# Mutations in a minibinder against a DJ-1/PfpI family protein

The target is a bacterial DJ-1/PfpI family protein.

Target sequence: MLIQSLIYHDFTLIDLVGALQPLAMIPGAKTEFVAKVEGPISTDSGVVMVANRNFKNASQQPDVLLVPGGGKPSIDILEDKESIDFVALQGERAGWLVGVCTGPLLLAKAGLLKGYRAAAHWAVIDTLDAFGAIPVHERVVIDRNRCTGGGMTAGVDIGLTMVGQLAGKELGQMTEMILEYNPEPPFKTGHPTISDRATIEKAKQMFESIAPEDRIRSIAATE

Starting binder sequence: NRLRKLSEAEQAELAAAIDELDEKFGGLMTPRMKDILRQSRRFLAENRPDELFSSATRLSGHMLNMDDEAAREEALARNQKIVRIAAGMGSN

A model of the two together, with the target as the first chain:
Amino acid sequence: MLIQSLIYHDFTLIDLVGALQPLAMIPGAKTEFVAKVEGPISTDSGVVMVANRNFKNASQQPDVLLVPGGGKPSIDILEDKESIDFVALQGERAGWLVGVCTGPLLLAKAGLLKGYRAAAHWAVIDTLDAFGAIPVHERVVIDRNRCTGGGMTAGVDIGLTMVGQLAGKELGQMTEMILEYNPEPPFKTGHPTISDRATIEKAKQMFESIAPEDRIRSIAATE
Amino acid sequence: NRLRKLSEAEQAELAAAIDELDEKFGGLMTPRMKDILRQSRRFLAENRPDELFSSATRLSGHMLNMDDEAAREEALARNQKIVRIAAGMGSN
Repeated sequence: MLIQSLIYHDFTLIDLVGALQPLAMIPGAKTEFVAKVEGPISTDSGVVMVANRNFKNASQQPDVLLVPGGGKPSIDILEDKESIDFVALQGERAGWLVGVCTGPLLLAKAGLLKGYRAAAHWAVIDTLDAFGAIPVHERVVIDRNRCTGGGMTAGVDIGLTMVGQLAGKELGQMTEMILEYNPEPPFKTGHPTISDRATIEKAKQMFESIAPEDRIRSIAATE
Repeated sequence: NRLRKLSEAEQAELAAAIDELDEKFGGLMTPRMKDILRQSRRFLAENRPDELFSSATRLSGHMLNMDDEAAREEALARNQKIVRIAAGMGSN
């Protein structure tokens, strides 16, 4: 089982490792970290990852293509033709496509979500319609061989869901048990549907600065 | 975390399942799907359960995009049996 992950400078590490940790429990699972340039890749948490492949020497038939999101860098990369072309090529080859957080925007820009039901981070999910996707306001959305989900910690839910899809329900259940995946959020403010108005408004203002809706819609129009 | 080798009975069961997929649904498969099915047949013959599990799972992913709903559902169900046996989870 080959899980091929796109990584790029200052991406959000938990979008990747949250989904990857459950997927790594699949028997014979191997990971491949692909960047435009091999070597050290910074993350937005101060951790440095190593890309062991570039776009030219990446494996051609991954079982899973995993696309993490981020802040502003995940919007900036939508304008990088070389990166989007790689995602488009590998998304047509891969058995399964997974996007976490703003990662679904990279899949969408690559044309891989046109006519598909999809999710993304709550701050950007409505912009998916500009790429011809069908936004679905759920934490995890599966449509055919696309699995997309919400922000950051939703990566764990996505990864567990994908274990079930790839290797069956029993392994999915065992993996969830082994991970001790029983979260207890301390503030109950983790989503606009359960948070207070003041927290929601502050978060919306911050994401308007990081990932402006008008910018994302303008990028979609330049296909 | 390598998968255990398939028994001769499991190899025979999976060979028949692959042959049936090809016979019933080969005309509806894309060139990519046919190539993946050829890979699955090779990995089965070589008793390489990790590679067979991988290729069968990729085939399921591409099958989900088939246009004919009835053919898609039947092909997926048959291929999922191959996935489960290759992963050591049994045929049911």

All structures and outcomes here are computed predictions, not experimental measurements.

## The helical face and terminal loops

Trial 1 gives the starting binder valine in place of Ile36 and isoleucine in place of Arg58, and is predicted to be very harmful. Arg58, on helix 3, forms a salt bridge with target Asp63. Isoleucine still lies against that acid but cannot balance its charge, a likely cost. Position 36, on helix 2, only grazes target Gln61 either way.

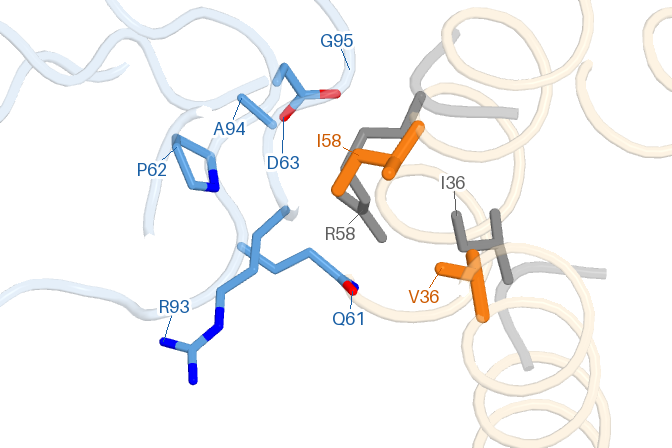
Isoleucine at 58 and valine at 36 near target Gln61 and Asp63, with old side chains gray, new ones orange and target residues blue. Here and below, any dashes link polar atoms that lie close in one sampled model; the discussion ignores those that don't recur across predictions.

Trial 2, with leucine in place of both Met63 and Ala87, is superior by the score and becomes the parent, the design on which further mutations are made. Leu87, on helix 4, reaches target Ala167, while binder Met89 loses that contact. Position 63 has no lasting target contact, so any contribution from it is probably indirect.

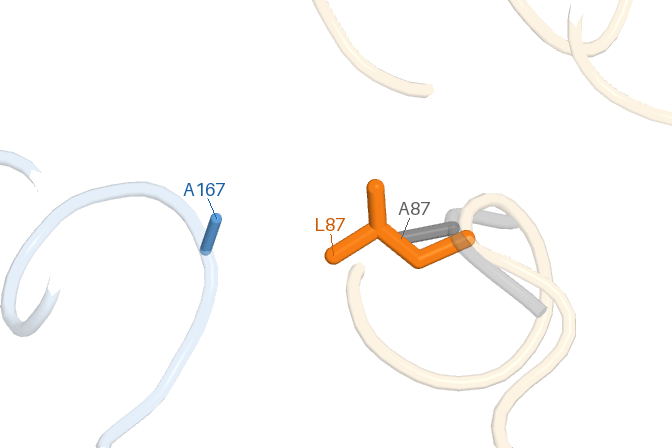
Leucine in place of Ala87 beside target Ala167.

Trial 3 combines valine in place of Phe53, leucine in place of Ser54 and glutamate in place of Leu87, and is far inferior by the score. No reliable binding mode emerges. In the parent, Phe53 covers target Met1, Ile26, Leu166 and Ala167, and Ser54 hydrogen-bonds to target Asp63. Leucine cannot make that bond, and glutamate may suit nonpolar target Ala167 poorly.

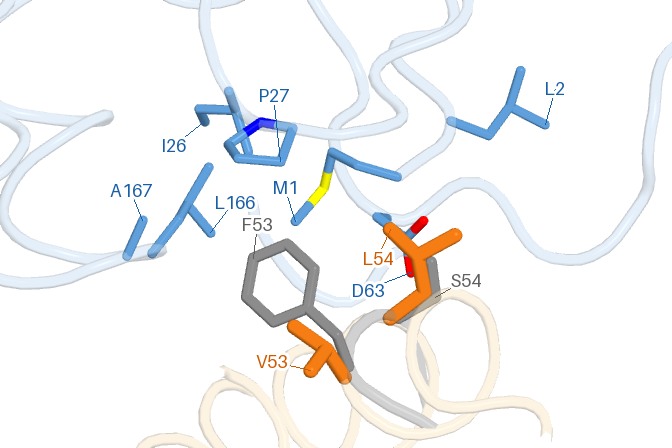
Valine at 53 and leucine at 54, overlaid on the parent's pose near target Met1, Ile26 and Asp63.

In trial 4, asparagine in place of Asp35, serine in place of Phe53 and tyrosine in place of Thr57 are predicted to be very harmful. Again the binder cannot be placed with confidence. Serine offers little hydrophobic surface, and tyrosine may not fit where Thr57 meets target Met1 and Leu166. The parent's Asp35 is peripheral.

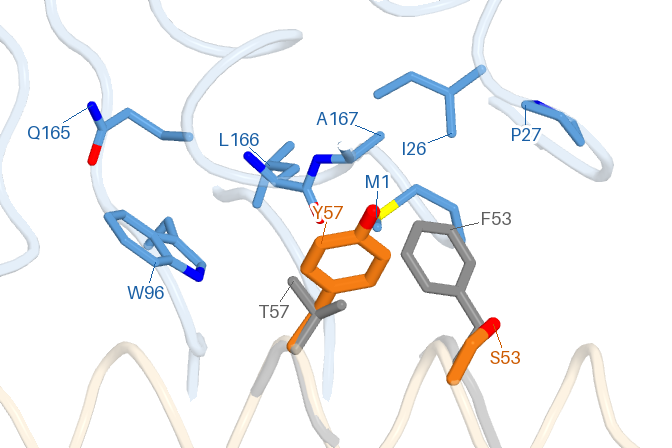
Tyrosine at 57 and serine at 53, overlaid on the parent's pose near target Met1, Trp96 and Leu166.

Trial 5 introduces glutamate in place of Leu3, isoleucine in place of Gln39 and phenylalanine in place of Leu87, and is inferior by the score. Phe87 adds contacts with target Pro27 and Leu171. However, the binder's N-terminal loop lets go of target Pro27 and Gly28, and position 39 loses its hydrogen bond to target Gln61, which may outweigh the new packing.

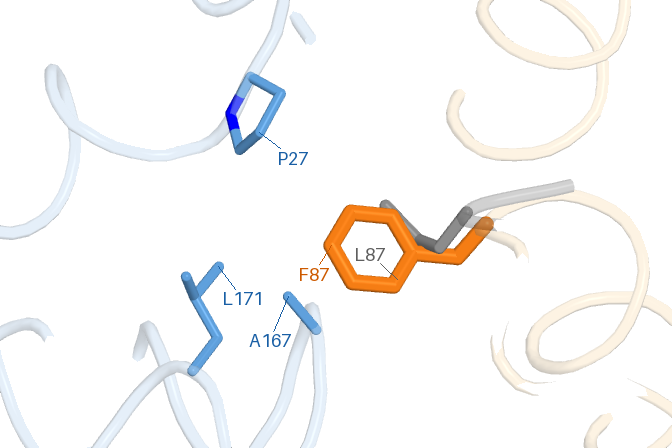
Phenylalanine in place of Leu87 among target Pro27, Ala167 and Leu171.

## Helix 3 from target Met1 to Asn145

Trial 6 brings leucine in place of Phe53, alanine in place of Leu64 and isoleucine in place of Val83, and is predicted to be helpful. Helix 3 becomes less bulky: Leu53 retains only target Met1, and Ala64 keeps target Trp96 and Asn145 but leaves Arg144. On helix 4, the longer Ile83 settles against target Leu166 and Ala167. Some hydrogen bonds disappear, but binder Ser60 gains one to target Trp96, and binder Arg58 to the backbone of target Gln61, suggesting that helix 3 seats better. This variant becomes the parent.

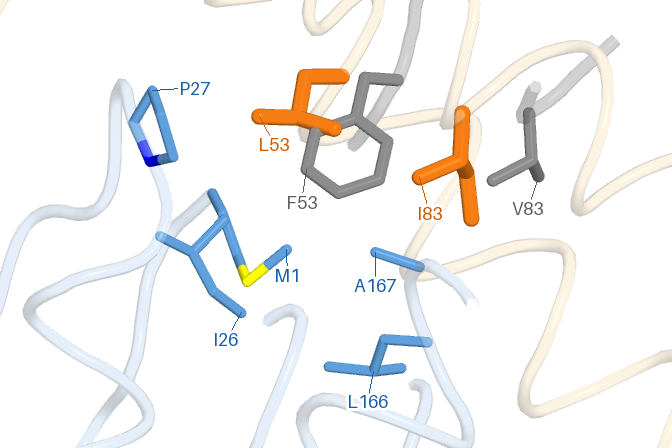
Leucine at 53 and isoleucine at 83 near target Met1, Leu166 and Ala167.

Proline in place of Leu53 and tryptophan in place of Ser54 make trial 7 far inferior by the score. The complex has no dependable predicted arrangement. Proline may distort helix 3, and tryptophan puts a large ring where a small hydroxyl bonded to target Asp63.

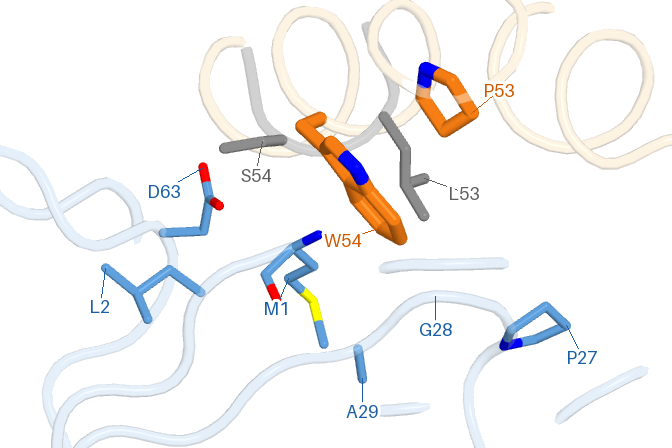
Tryptophan at 54 and proline at 53 near target Met1, Pro27 and Asp63.

Trial 8, with threonine in place of Asn1 and tryptophan in place of Ala64, is predicted to be harmful. Position 1 keeps its bond to target Gly28, which uses only backbone atoms. Trp64 trades target Trp96 for Arg144, and neighboring binder Asn65 loses its hydrogen bond to target Tyr116, perhaps through crowding.

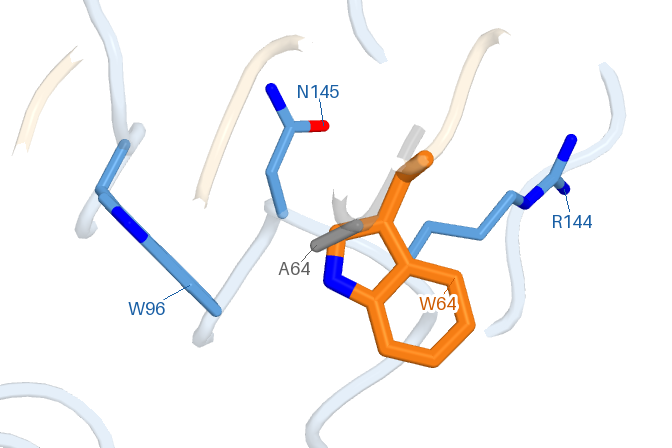
Tryptophan in place of Ala64 beside target Trp96, Arg144 and Asn145.

Trial 9 has phenylalanine in place of Leu3, aspartate in place of Ser54 and alanine in place of Gly61, and is predicted to be very harmful. The binder shifts: Phe3 disengages, Asp54 bonds to the backbone of target Met1, and position 61 moves from target Asn145 to Asp63. Repulsion between Asp54 and target Asp63 could drive this, as could the added methyl at 61.

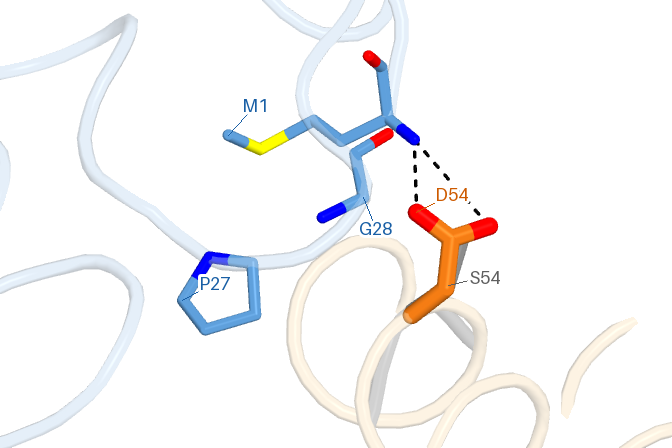
Aspartate in place of Ser54 near target Met1, Pro27 and Gly28, with the parent overlaid on the new pose.

Trial 10 restores phenylalanine in place of Leu53 and leucine in place of Ala64, and is inferior by the score. Both touch more of the target, yet binder Arg58 and Ser60 lose their hydrogen bonds to target Gln61 and Trp96. Since Ile83 stays, the smaller pair has a value of its own, though its members are not separated.

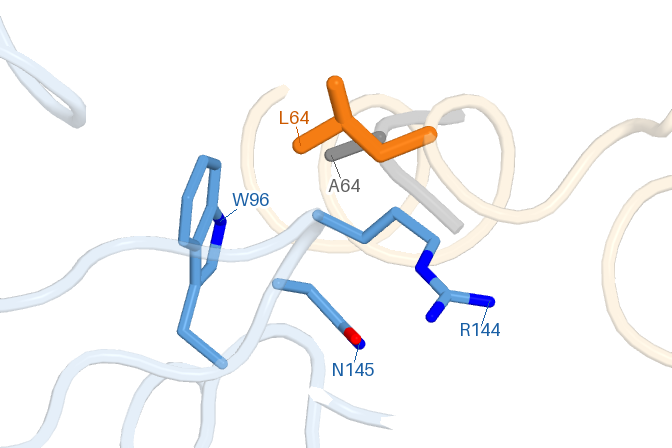
Leucine in place of Ala64 beside target Trp96, Arg144 and Asn145.

## Helix 4 and the polar contacts of helix 3

In trial 11, histidine in place of Arg72 and valine in place of Met89 are predicted to be harmful. Arg72, on helix 4, rests against target Arg144, and Met89, in the C-terminal loop, against target Leu171. Neither replacement holds on, probably for lack of reach, and binder Ile83 also leaves target Leu166 and Ala167.

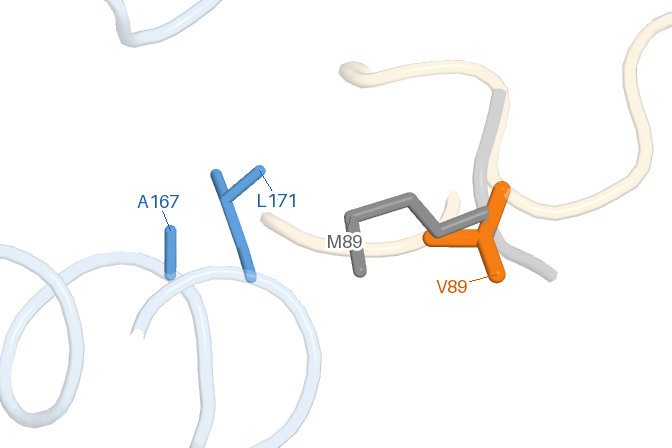
Valine in place of Met89 near target Ala167 and Leu171.

Trial 12 pairs threonine in place of Arg58 with glutamine in place of Asn65, and is inferior by the score. Gln65 preserves the contacts with target Tyr116 and Asn145. Thr58 hydrogen-bonds to target Asp63, but a neutral hydroxyl may be a poor substitute for a positive charge. Binder Arg84 also loses its salt bridge to target Glu170.

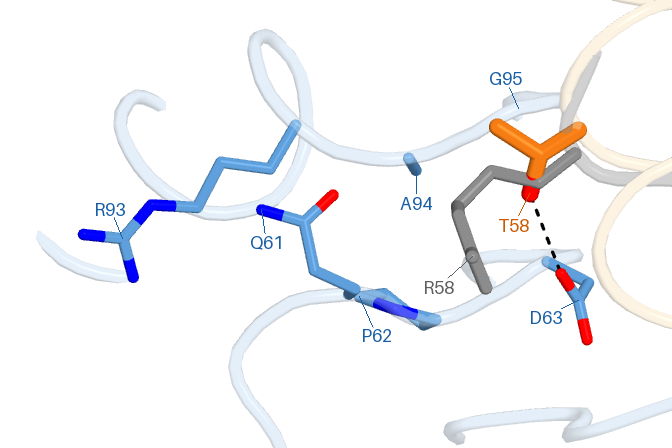
Threonine in place of Arg58 near target Gln61, Asp63 and Gly95.

With tyrosine in place of both Ile36 and Gly61, and serine in place of Asn65, trial 13 is far inferior by the score. The binder's placement is uncertain. Gly61 brings the parent's backbone close enough to bond to target Asn145, probably leaving no room for a ring, and serine may fall short of target Tyr116.

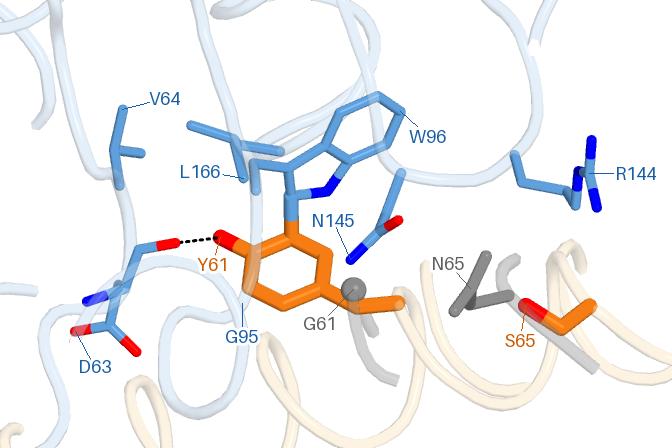
Tyrosine at 61 and serine at 65 near target Asp63, Trp96 and Asn145.

Trial 14 uses threonine in place of Ser54 and lysine in place of both Arg58 and His62, and is predicted to be very harmful. The hydrogen bond and salt bridge to target Asp63 vanish, as does the bond from His62 to the backbone of target Arg93. Lysine keeps arginine's charge, so hydrogen-bond geometry appears to matter too.

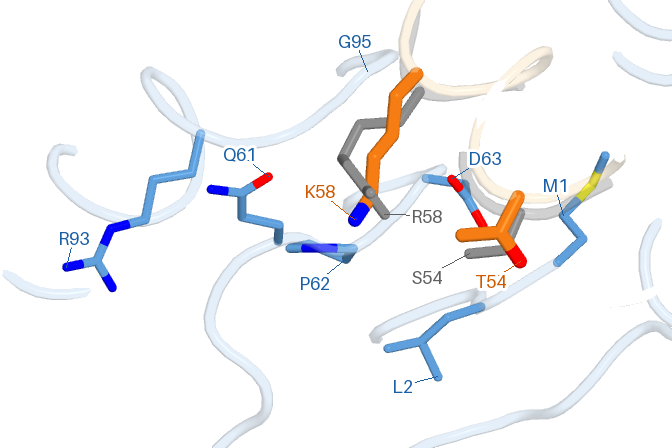
Lysine at 58 and threonine at 54 around target Gln61, Asp63 and Gly95.

## Around target Leu166 and Trp96

Trial 15 carries alanine in place of Leu53, methionine in place of Ile83 and asparagine in place of Arg84, and is far inferior by the score. Ala53 no longer reaches target Met1, and Met83 only brushes target Leu166. The short, neutral Asn84 gives up the salt bridge to target Glu170 and the bond to the backbone of target Ala167. Any of these losses could contribute.

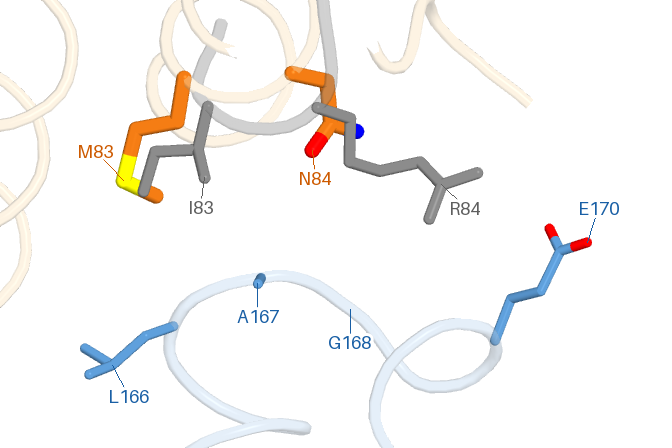
Asparagine at 84 and methionine at 83 near target Leu166, Ala167 and Glu170.

Tyrosine in place of Leu53 and lysine in place of Arg72, in trial 16, are predicted to be very harmful. Tyr53 adds contact with target Ile26 and bonds to the backbone of target Leu166, but its bulk may displace helix 3: binder Thr57 leaves target Asp63 and Leu166, and binder Ala64 leaves target Trp96. Lys72 hardly meets target Arg144.

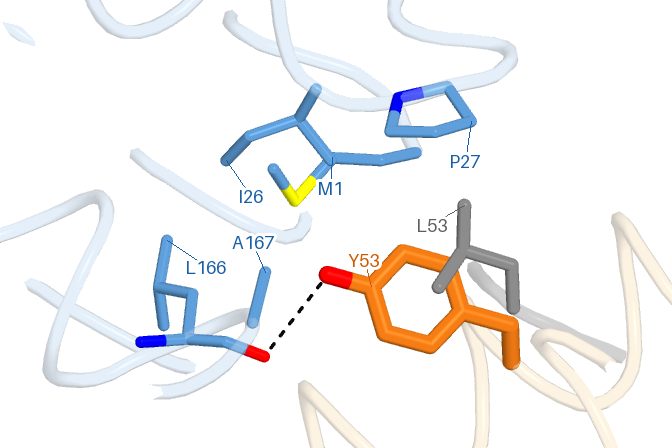
Tyrosine in place of Leu53 among target Met1, Ile26 and Leu166.

Trial 17 puts glutamine in place of both Arg32 and Arg72, and leucine in place of Ala64; by the score it is far inferior. The glutamines largely forfeit the arginines' packing against target Arg93 and Arg144. Leu64 reaches target Arg144, but binder Ser60 loses its bond to target Trp96 as in trial 10, again suggesting a cost to bulk here.

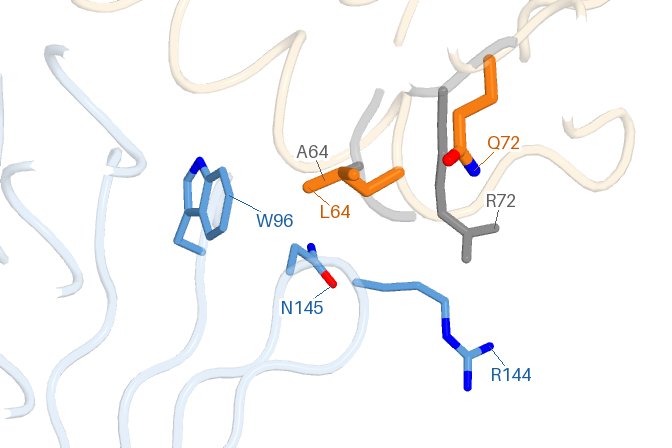
Leucine at 64 and glutamine at 72 near target Trp96, Arg144 and Asn145.

Trial 18, with serine in place of Asn1 and isoleucine in place of Thr57, is predicted to be harmless, about level with the parent, which is retained. The backbone bond to target Gly28 persists. Isoleucine, branched like threonine, still lies against target Met1 and Leu166, so the hydroxyl at 57 seems dispensable.

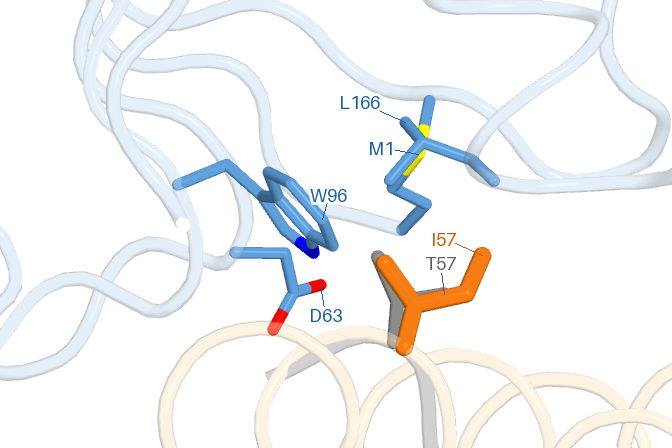
Isoleucine in place of Thr57 near target Met1, Asp63, Trp96 and Leu166.

## The whole interface

The best design comes from trial 6 and carries Leu63 and Leu87 from trial 2 along with Leu53, Ala64 and Ile83. It is superior to the start by the score, and its interface is confidently predicted.

Final binder sequence: NRLRKLSEAEQAELAAAIDELDEKFGGLMTPRMKDILRQSRRFLAENRPDELLSSATRLSGHLANMDDEAAREEALARNQKIIRIALGMGSN

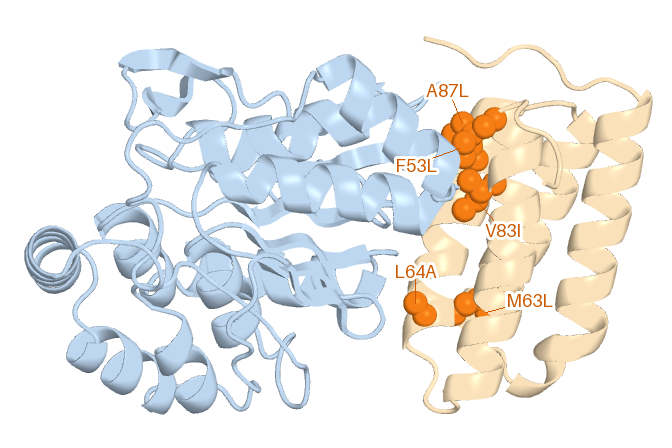
The final complex, with the target pale blue, the binder pale orange and side chains that differ from the start as orange spheres.

Because mutations come in groups, preferences at single positions are inferences. The predictions favor a closely seated helix 3, with Ser54 and Arg58 engaging target Asp63, and Ser60, His62 and an amide at 65 bonding to target Trp96, Arg93 and Tyr116, respectively. They favor modest size nearby: leucine at 53, threonine or isoleucine at 57, glycine at 61 and alanine at 64.

Around that helix, they favor Ile83 against target Leu166 and Ala167, Arg84 opposite target Glu170, long arginines at 32 and 72, and hydrophobic side chains at 3, 87 and 89. They disfavor aromatic rings at 53, 54, 57, 61 and 64, proline within helix 3, an acid facing target Asp63, and trimming position 53 below leucine's size.